Client: My starting minibinder sits against the PTS system IIA component, Glc family, from Bacillota. How do they meet?

Target: MGIFKKKIEINCPIEGKVSPLEYCPDEVFSKGMTGEGVVIFPTGNIVYAPYDCKVEFIFESKHAIALKGSGIECLIHVGLDTNVLKGNGFKVFVEAGENVKQGDKLIEFDIMVLKKHHCIDATPFVFTNLNRRDITVDQYGMVDANIPFITIERK

Starting design: MSTEELKKKGAEALRKVAPDRMPVILDSSLPDSVMVFLYPDPDVQPDPSDDRYRGYLIPKERLEKAVEEYRQ

Structure prediction before any mutation:
Amino acid sequence: MGIFKKKIEINCPIEGKVSPLEYCPDEVFSKGMTGEGVVIFPTGNIVYAPYDCKVEFIFESKHAIALKGSGIECLIHVGLDTNVLKGNGFKVFVEAGENVKQGDKLIEFDIMVLKKHHCIDATPFVFTNLNRRDITVDQYGMVDANIPFITIERK
Amino acid sequence: MSTEELKKKGAEALRKVAPDRMPVILDSSLPDSVMVFLYPDPDVQPDPSDDRYRGYLIPKERLEKAVEEYRQ
């Protein structure tokens, strides 16, 4: 195991309103069972890679993606209850096992499809494995996609 | 603890976190995590064709912490 960077800068993966994860209307996310992070209420429709990483897993319904890079793992889960759409309204540009660079397009989603099916658009962005690192959310509120907004550091 | 013990105790913890749901915990392709599915109707064995579940990728370490927290 090599030594990773002391500080990892994480870009916002989706343009939207960034709120504390505790306000996610899903108790598994809001109670931190999946990890630490934020909830994003999207105003954009594209999920970008938040840092240089490998795509580890794409959920069957294409609404969520797990990423690993620089010794940390994260999950981006577009909306809530969006697995019931069975991929309707989602387009995936990557495959499991693929290496991606920060800013690469991962998933495009159609917010009107979510609204039509009454899905909540709250989008957890959580670090499922920080590998003993600390997370600092540098910006809450309205954040553009691909803007640095989270710092992860070694303890 | 073993993954099988963690699935059993983790399901009990999840019933306390989400008492309106029935948890099912399965292996994931990520060895340090499990897939968790929370089905509607906490009193009925899940119907595999019911797609109204919520799905989660939960790190084993965090599920172990929840087991400890909700053991009481």

Consultant: All structures and outcomes here are computational estimates, and none has been measured. The binder's third strand is central: Arg54 forms salt bridges with target Asp26 and Asp81, while Tyr56 hydrogen-bonds to Asp26 and lies against Val28, Phe29 and Thr34. Binder Leu14, Val17, Ile58 and Arg62 surround target Met33. Substituted residues are always the binder's, and their partners the target's. Each candidate faces the incumbent, the best design so far.

Client: Ala18 grazes target Glu27, and Leu63 grazes Met33. Is A18F/L63M a weaker or stronger partner?

Consultant: Much weaker, by prediction. Phe18 reaches Glu27, Val28, Lys31 and Met33, but binder Leu14 and Val17 lose Met33, suggesting the ring displaces them.

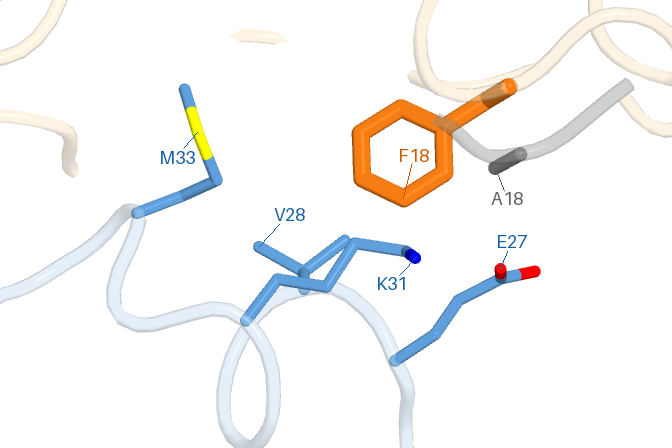
A18F beside Glu27, Val28, Lys31 and Met33, with the old side chain gray, the new orange and target residues blue. Dashes in these pictures mark polar contacts in a single prediction; the text follows the consensus of the predictions, so the two can differ.

Client: Loop residue Tyr53 has a backbone hydrogen bond to target Asn83, and Ala66 skims Met33. Can I order Y53L/A66R without losing binding?

Consultant: No, predicted binding drops sharply. Arg66 bonds to Lys31's backbone, but Leu53 hardly reaches Asn83, and binder Asp51 releases Asn83 and Lys86. The loosened loop probably outweighs the gain.

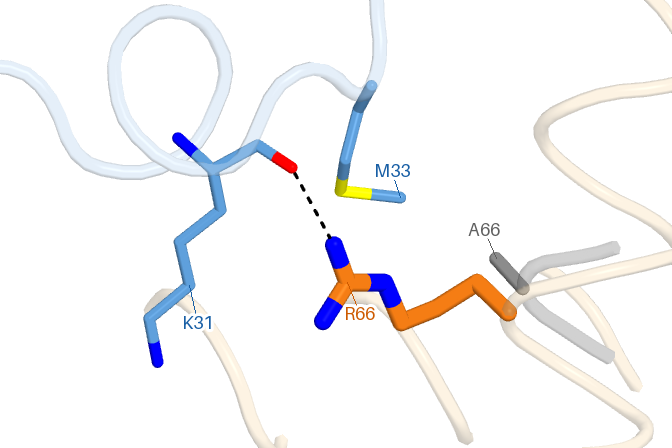
A66R beside target Lys31 and Met33.

Client: Leu57 brushes target Phe59; Arg62 bonds to Gly32's backbone and pairs with Glu36. How would L57V/R62W change engagement?

Consultant: It greatly weakens modelled engagement, leaving no reliable pose. Tryptophan may be too bulky there, and cannot complement Glu36's charge.

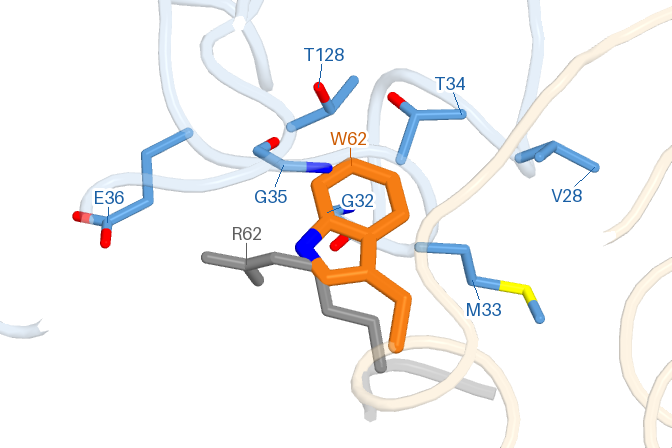
R62W overlaid on the incumbent's pose, near target Gly32, Met33 and Glu36.

Client: Pro19 has no steady partner, and Leu38 just reaches target Val28. Is P19L/L38M weaker or stronger?

Consultant: Far weaker, the predictions say. Binder Tyr56 loses Thr34 and Ala66 gains Met33, but these small shifts don't explain the drop.

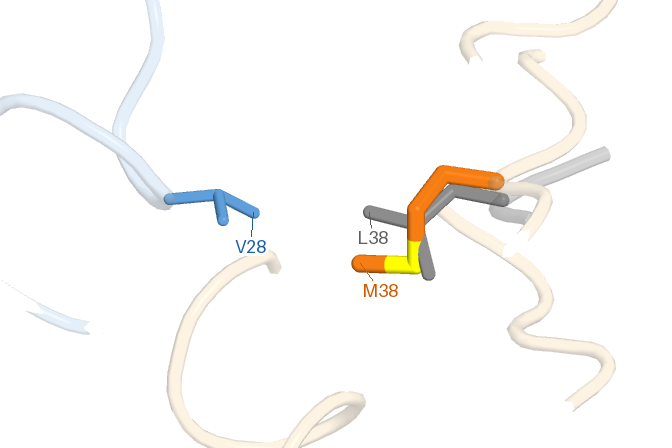
L38M beside target Val28.

Client: Tyr56 bonds to target Asp26, and Arg62 to Glu36. Can I safely order Y56F/R62D?

Consultant: No, expect much weaker binding, with no dependable pose. Phenylalanine lacks the bonding hydroxyl, and aspartate may repel Glu36; either could be responsible.

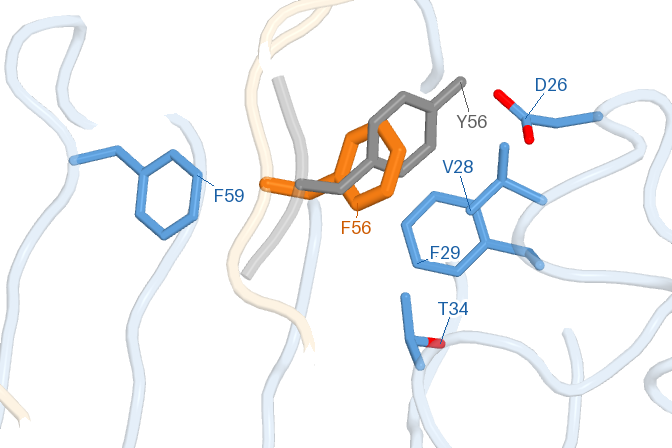
Y56F overlaid on the incumbent's pose, near target Asp26, Val28 and Phe29.

Client: Val17 rests on target Glu27 and Met33, and Tyr56's ring on Val28 and Phe29. What would V17I/Y56V do to engagement?

Consultant: Predicted engagement falls steeply, and the placement is uncertain. Valine probably cannot fill the ring's space or reach Asp26.

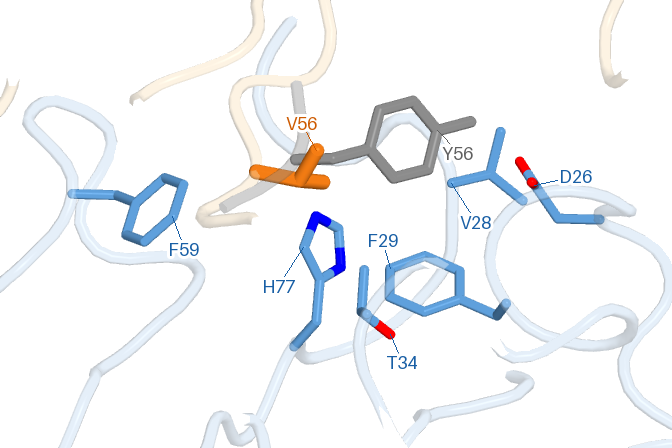
Y56V among target Asp26, Val28, Phe29 and Thr34.

Client: Asp51 bonds to target Asn83 and pairs with Lys86; Arg62 holds Gly32, Met33 and Glu36. Is D51P/R62K weaker or stronger?

Consultant: Stronger, by prediction, so it becomes the incumbent. Pro51 keeps the backbone bond to Asn83 and contact with Lys86, while Lys62 keeps only Met33. Both positions lose their salt bridges, though binder Ser29 gains a hydrogen bond to Glu56. Proline may stiffen the loop, but its effect isn't isolated.

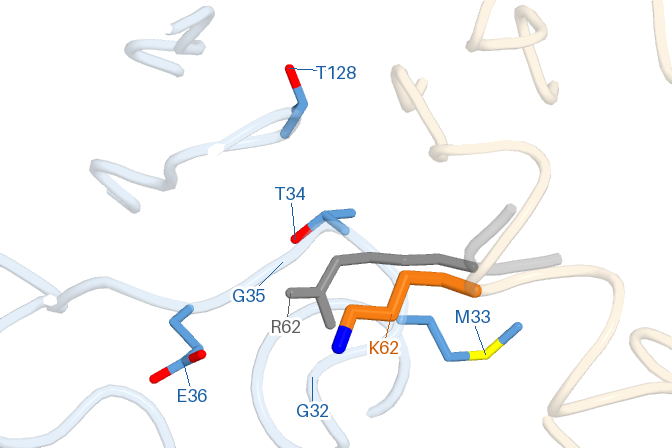
R62K near target Gly32, Met33 and Glu36.

Client: Asp32 skims target Asn129, and Tyr53 leans on Asn83. Can I order D32Y/Y53T without losing binding?

Consultant: No, binding is expected to drop. Tyr32 adds no firm contact, and Thr53 gives up both bonding and packing with Asn83, a plausible cause.

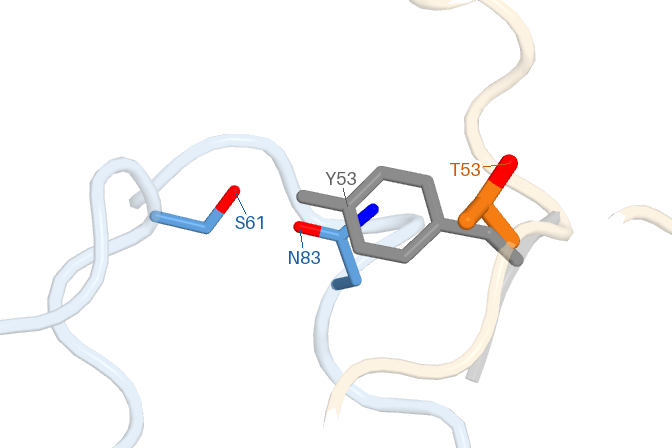
Y53T near target Ser61 and Asn83.

Client: Leu30 lies against target Glu56 and Glu73, and Tyr56 against Asp26 and Phe29. How would L30F/Y56W change engagement?

Consultant: It severely weakens computed engagement, and no convincing pose emerges. Either larger side chain might overcrowd its site.

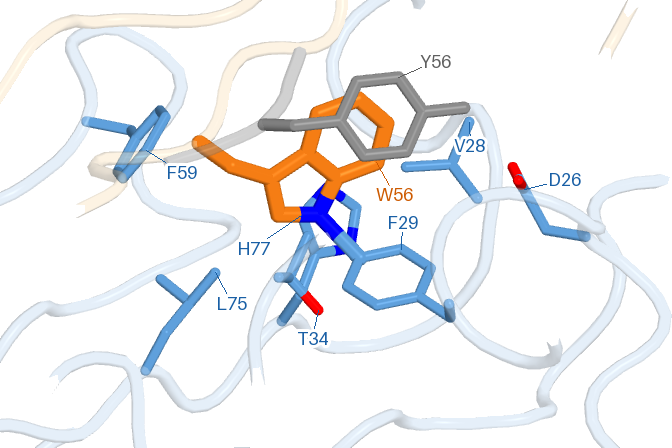
Y56W among target Asp26, Phe29, Leu75 and His77.

Client: Arg52 rests on target Val84, while Leu63 grazes Met33. Is R52M/L63A a weaker or stronger partner?

Consultant: Much weaker in the predictions, without a trustworthy pose to explain why. Perhaps Leu63 supports the binder's own fold.

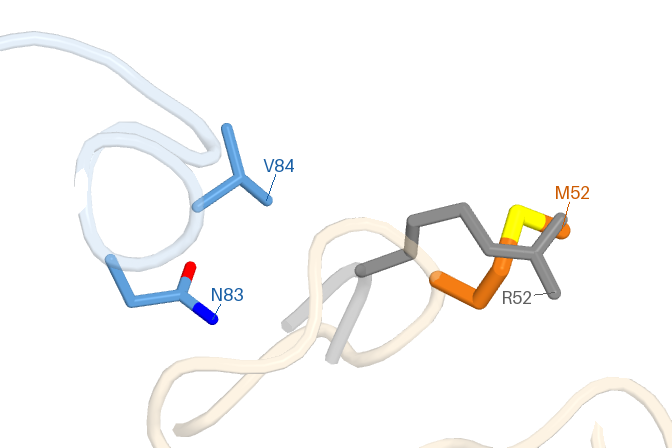
R52M near target Asn83 and Val84.

Client: With Arg52 on target Val84 and Ala66 just reaching Met33, is R52S/A66F safe to order?

Consultant: No, predicted binding falls a long way. Ser52 scarcely touches Val84. Phe66 settles on Met33 as binder Val17 loses it, so added bulk may merely trade contacts.

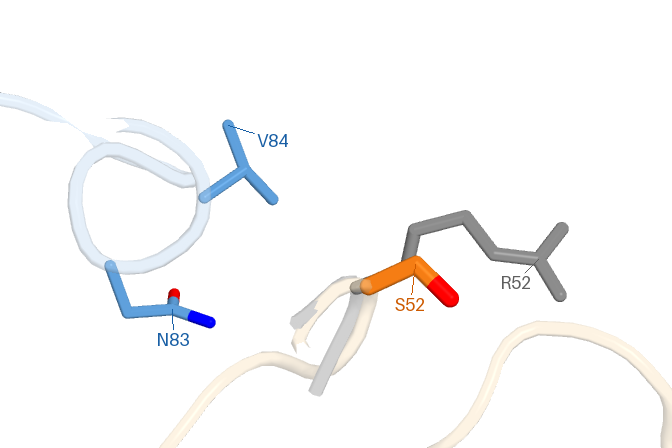
R52S near target Asn83 and Val84.

Client: Ser29, in a loop, bonds to target Glu56; Ser33, on the second strand, brushes Thr128. How would S29P/S33K affect engagement?

Consultant: It strengthens predicted engagement, and both substitutions carry forward. Pro29 trades the hydrogen bond for packing against Phe57. Lys33 lies along Thr128 and forms a salt bridge with Glu73. Nonpolar contact and charge pairing could both contribute.

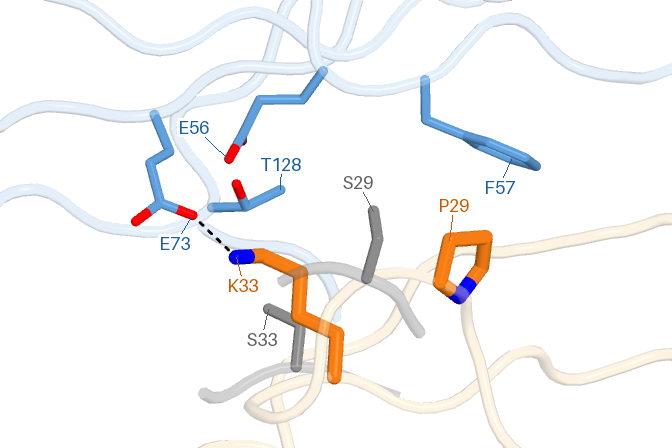
S29P/S33K with target Glu56, Phe57, Glu73 and Thr128.

Client: Tyr53 still holds target Asn83, and Gly55, on the third strand, hardly meets Phe59. Is Y53V/G55I weaker or stronger?

Consultant: Stronger, as modelled, making it the incumbent. Ile55 puts a hydrophobic side chain against Phe59, where glycine offers none. That plausibly outweighs Val53's slackened hold on Asn83.

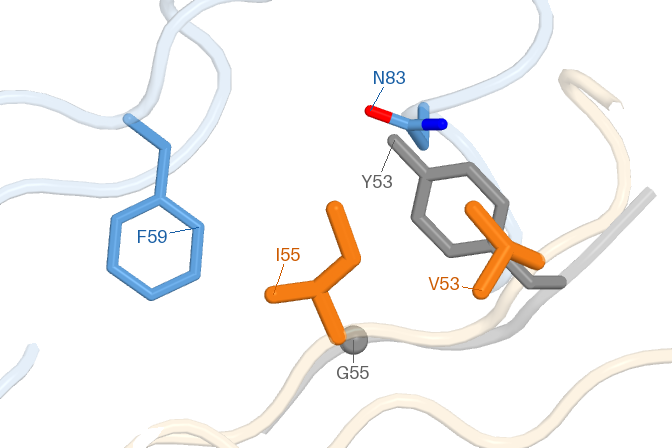
Y53V/G55I with target Phe59 and Asn83.

Client: Arg52 now only skims target Val84, and Tyr56 still bonds to Asp26. Can I order R52I/Y56F without worry?

Consultant: No, expect a large loss of binding. Phe56 keeps the ring contacts but loses the hydrogen bond, and binder Pro51 releases Asn83 and Lys86. The hydroxyl probably matters, though Ile52 may also disturb the loop.

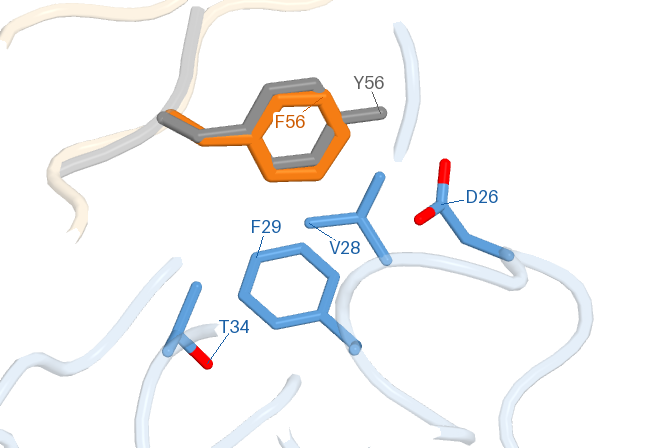
Y56F among target Asp26, Val28, Phe29 and Thr34.

Client: Val17, on the first helix, touches target Glu27, Lys31 and Met33; Leu57 touches Phe57. How would V17M/L57T change engagement?

Consultant: It weakens modelled engagement. Met17 swaps Glu27 for Val28, and Thr57 shifts to Phe59. Binder Leu30 and Met35 lose Phe57 and Phe59 respectively, suggesting poorer coverage of those rings.

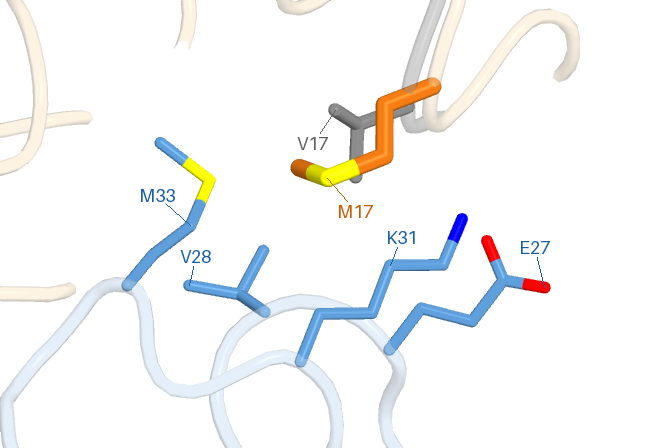
V17M beside target Glu27, Val28, Lys31 and Met33.

Client: Asp32 sits near like-charged target Glu73, which pairs with Lys33. Is D32N/K33L weaker or stronger?

Consultant: Neither, by prediction, so the incumbent stays. Leu33 keeps Thr128, and removing a repulsion may offset losing the salt bridge.

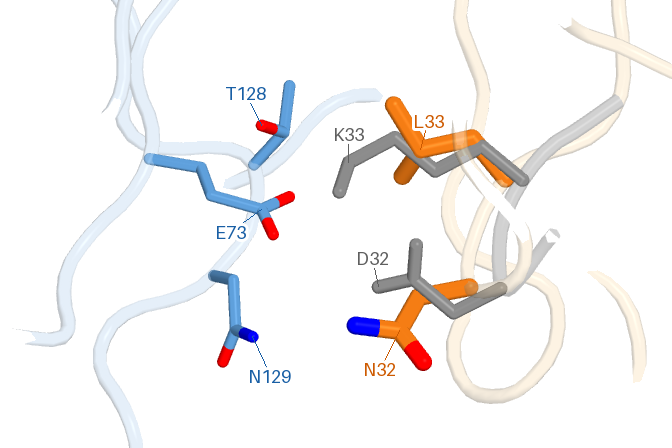
D32N/K33L with target Glu73, Thr128 and Asn129.

Client: Val17 retains target Glu27, Lys31 and Met33, and Leu30 covers Glu56 and Phe57. Can I order V17A/L30I without losing binding?

Consultant: No, predicted binding drops. Ala17 only grazes Glu27, while binder Ile30 and Leu57 both lose Phe57. Reduced hydrophobic packing is the likely cost.

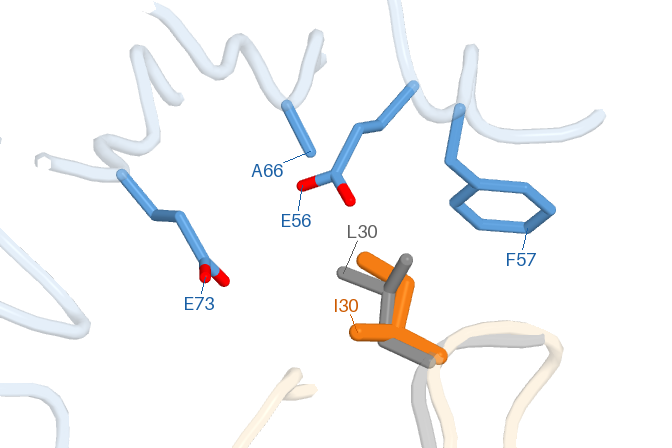
L30I near target Glu56, Phe57, Ala66 and Glu73.

Client: Which design comes out best?

Consultant: The one carrying S29P/S33K/D51P/Y53V/G55I/R62K, predicted to bind far better than the start, with a confidently modelled interface.

Final design: MSTEELKKKGAEALRKVAPDRMPVILDSPLPDKVMVFLYPDPDVQPDPSDPRVRIYLIPKEKLEKAVEEYRQ

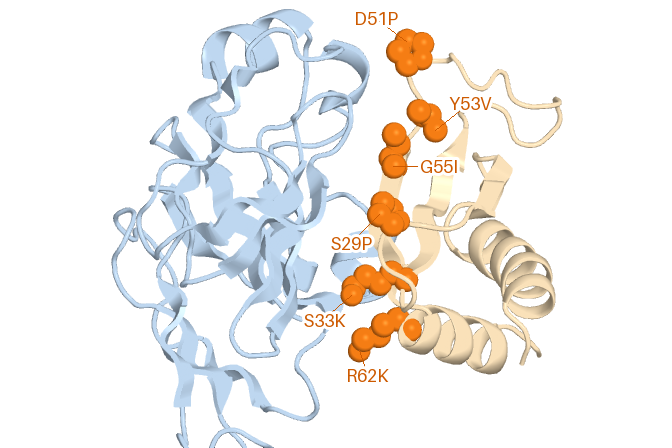
The final complex, target pale blue and binder pale orange, with side chains that differ from the start as orange spheres.

Client: What does this target want from a binder?

Consultant: Substitutions come in pairs here, so individual preferences are inferences. The predictions favor tyrosine at binder position 56, with its ring on target Val28 and Phe29 and its hydroxyl at Asp26; every candidate replacing it fares far worse. They favor nonpolar cover for target Phe57 and Phe59, from binder Pro29, Leu30, Met35, Ile55 and Leu57, and moderately sized aliphatic side chains, such as Val17, around target Met33.

Elsewhere, they favor the binder's Pro51 loop holding Asn83 through its backbone, and a long positive side chain at 62. Binder Arg54 pairs with Asp81 but is never varied, while Lys33's salt bridge seems dispensable when Asp32's charge goes too. Avoid adding aromatic bulk around target Met33, shrinking binder Val17 or replacing Arg52, and don't assume that positions with little target contact are free to change.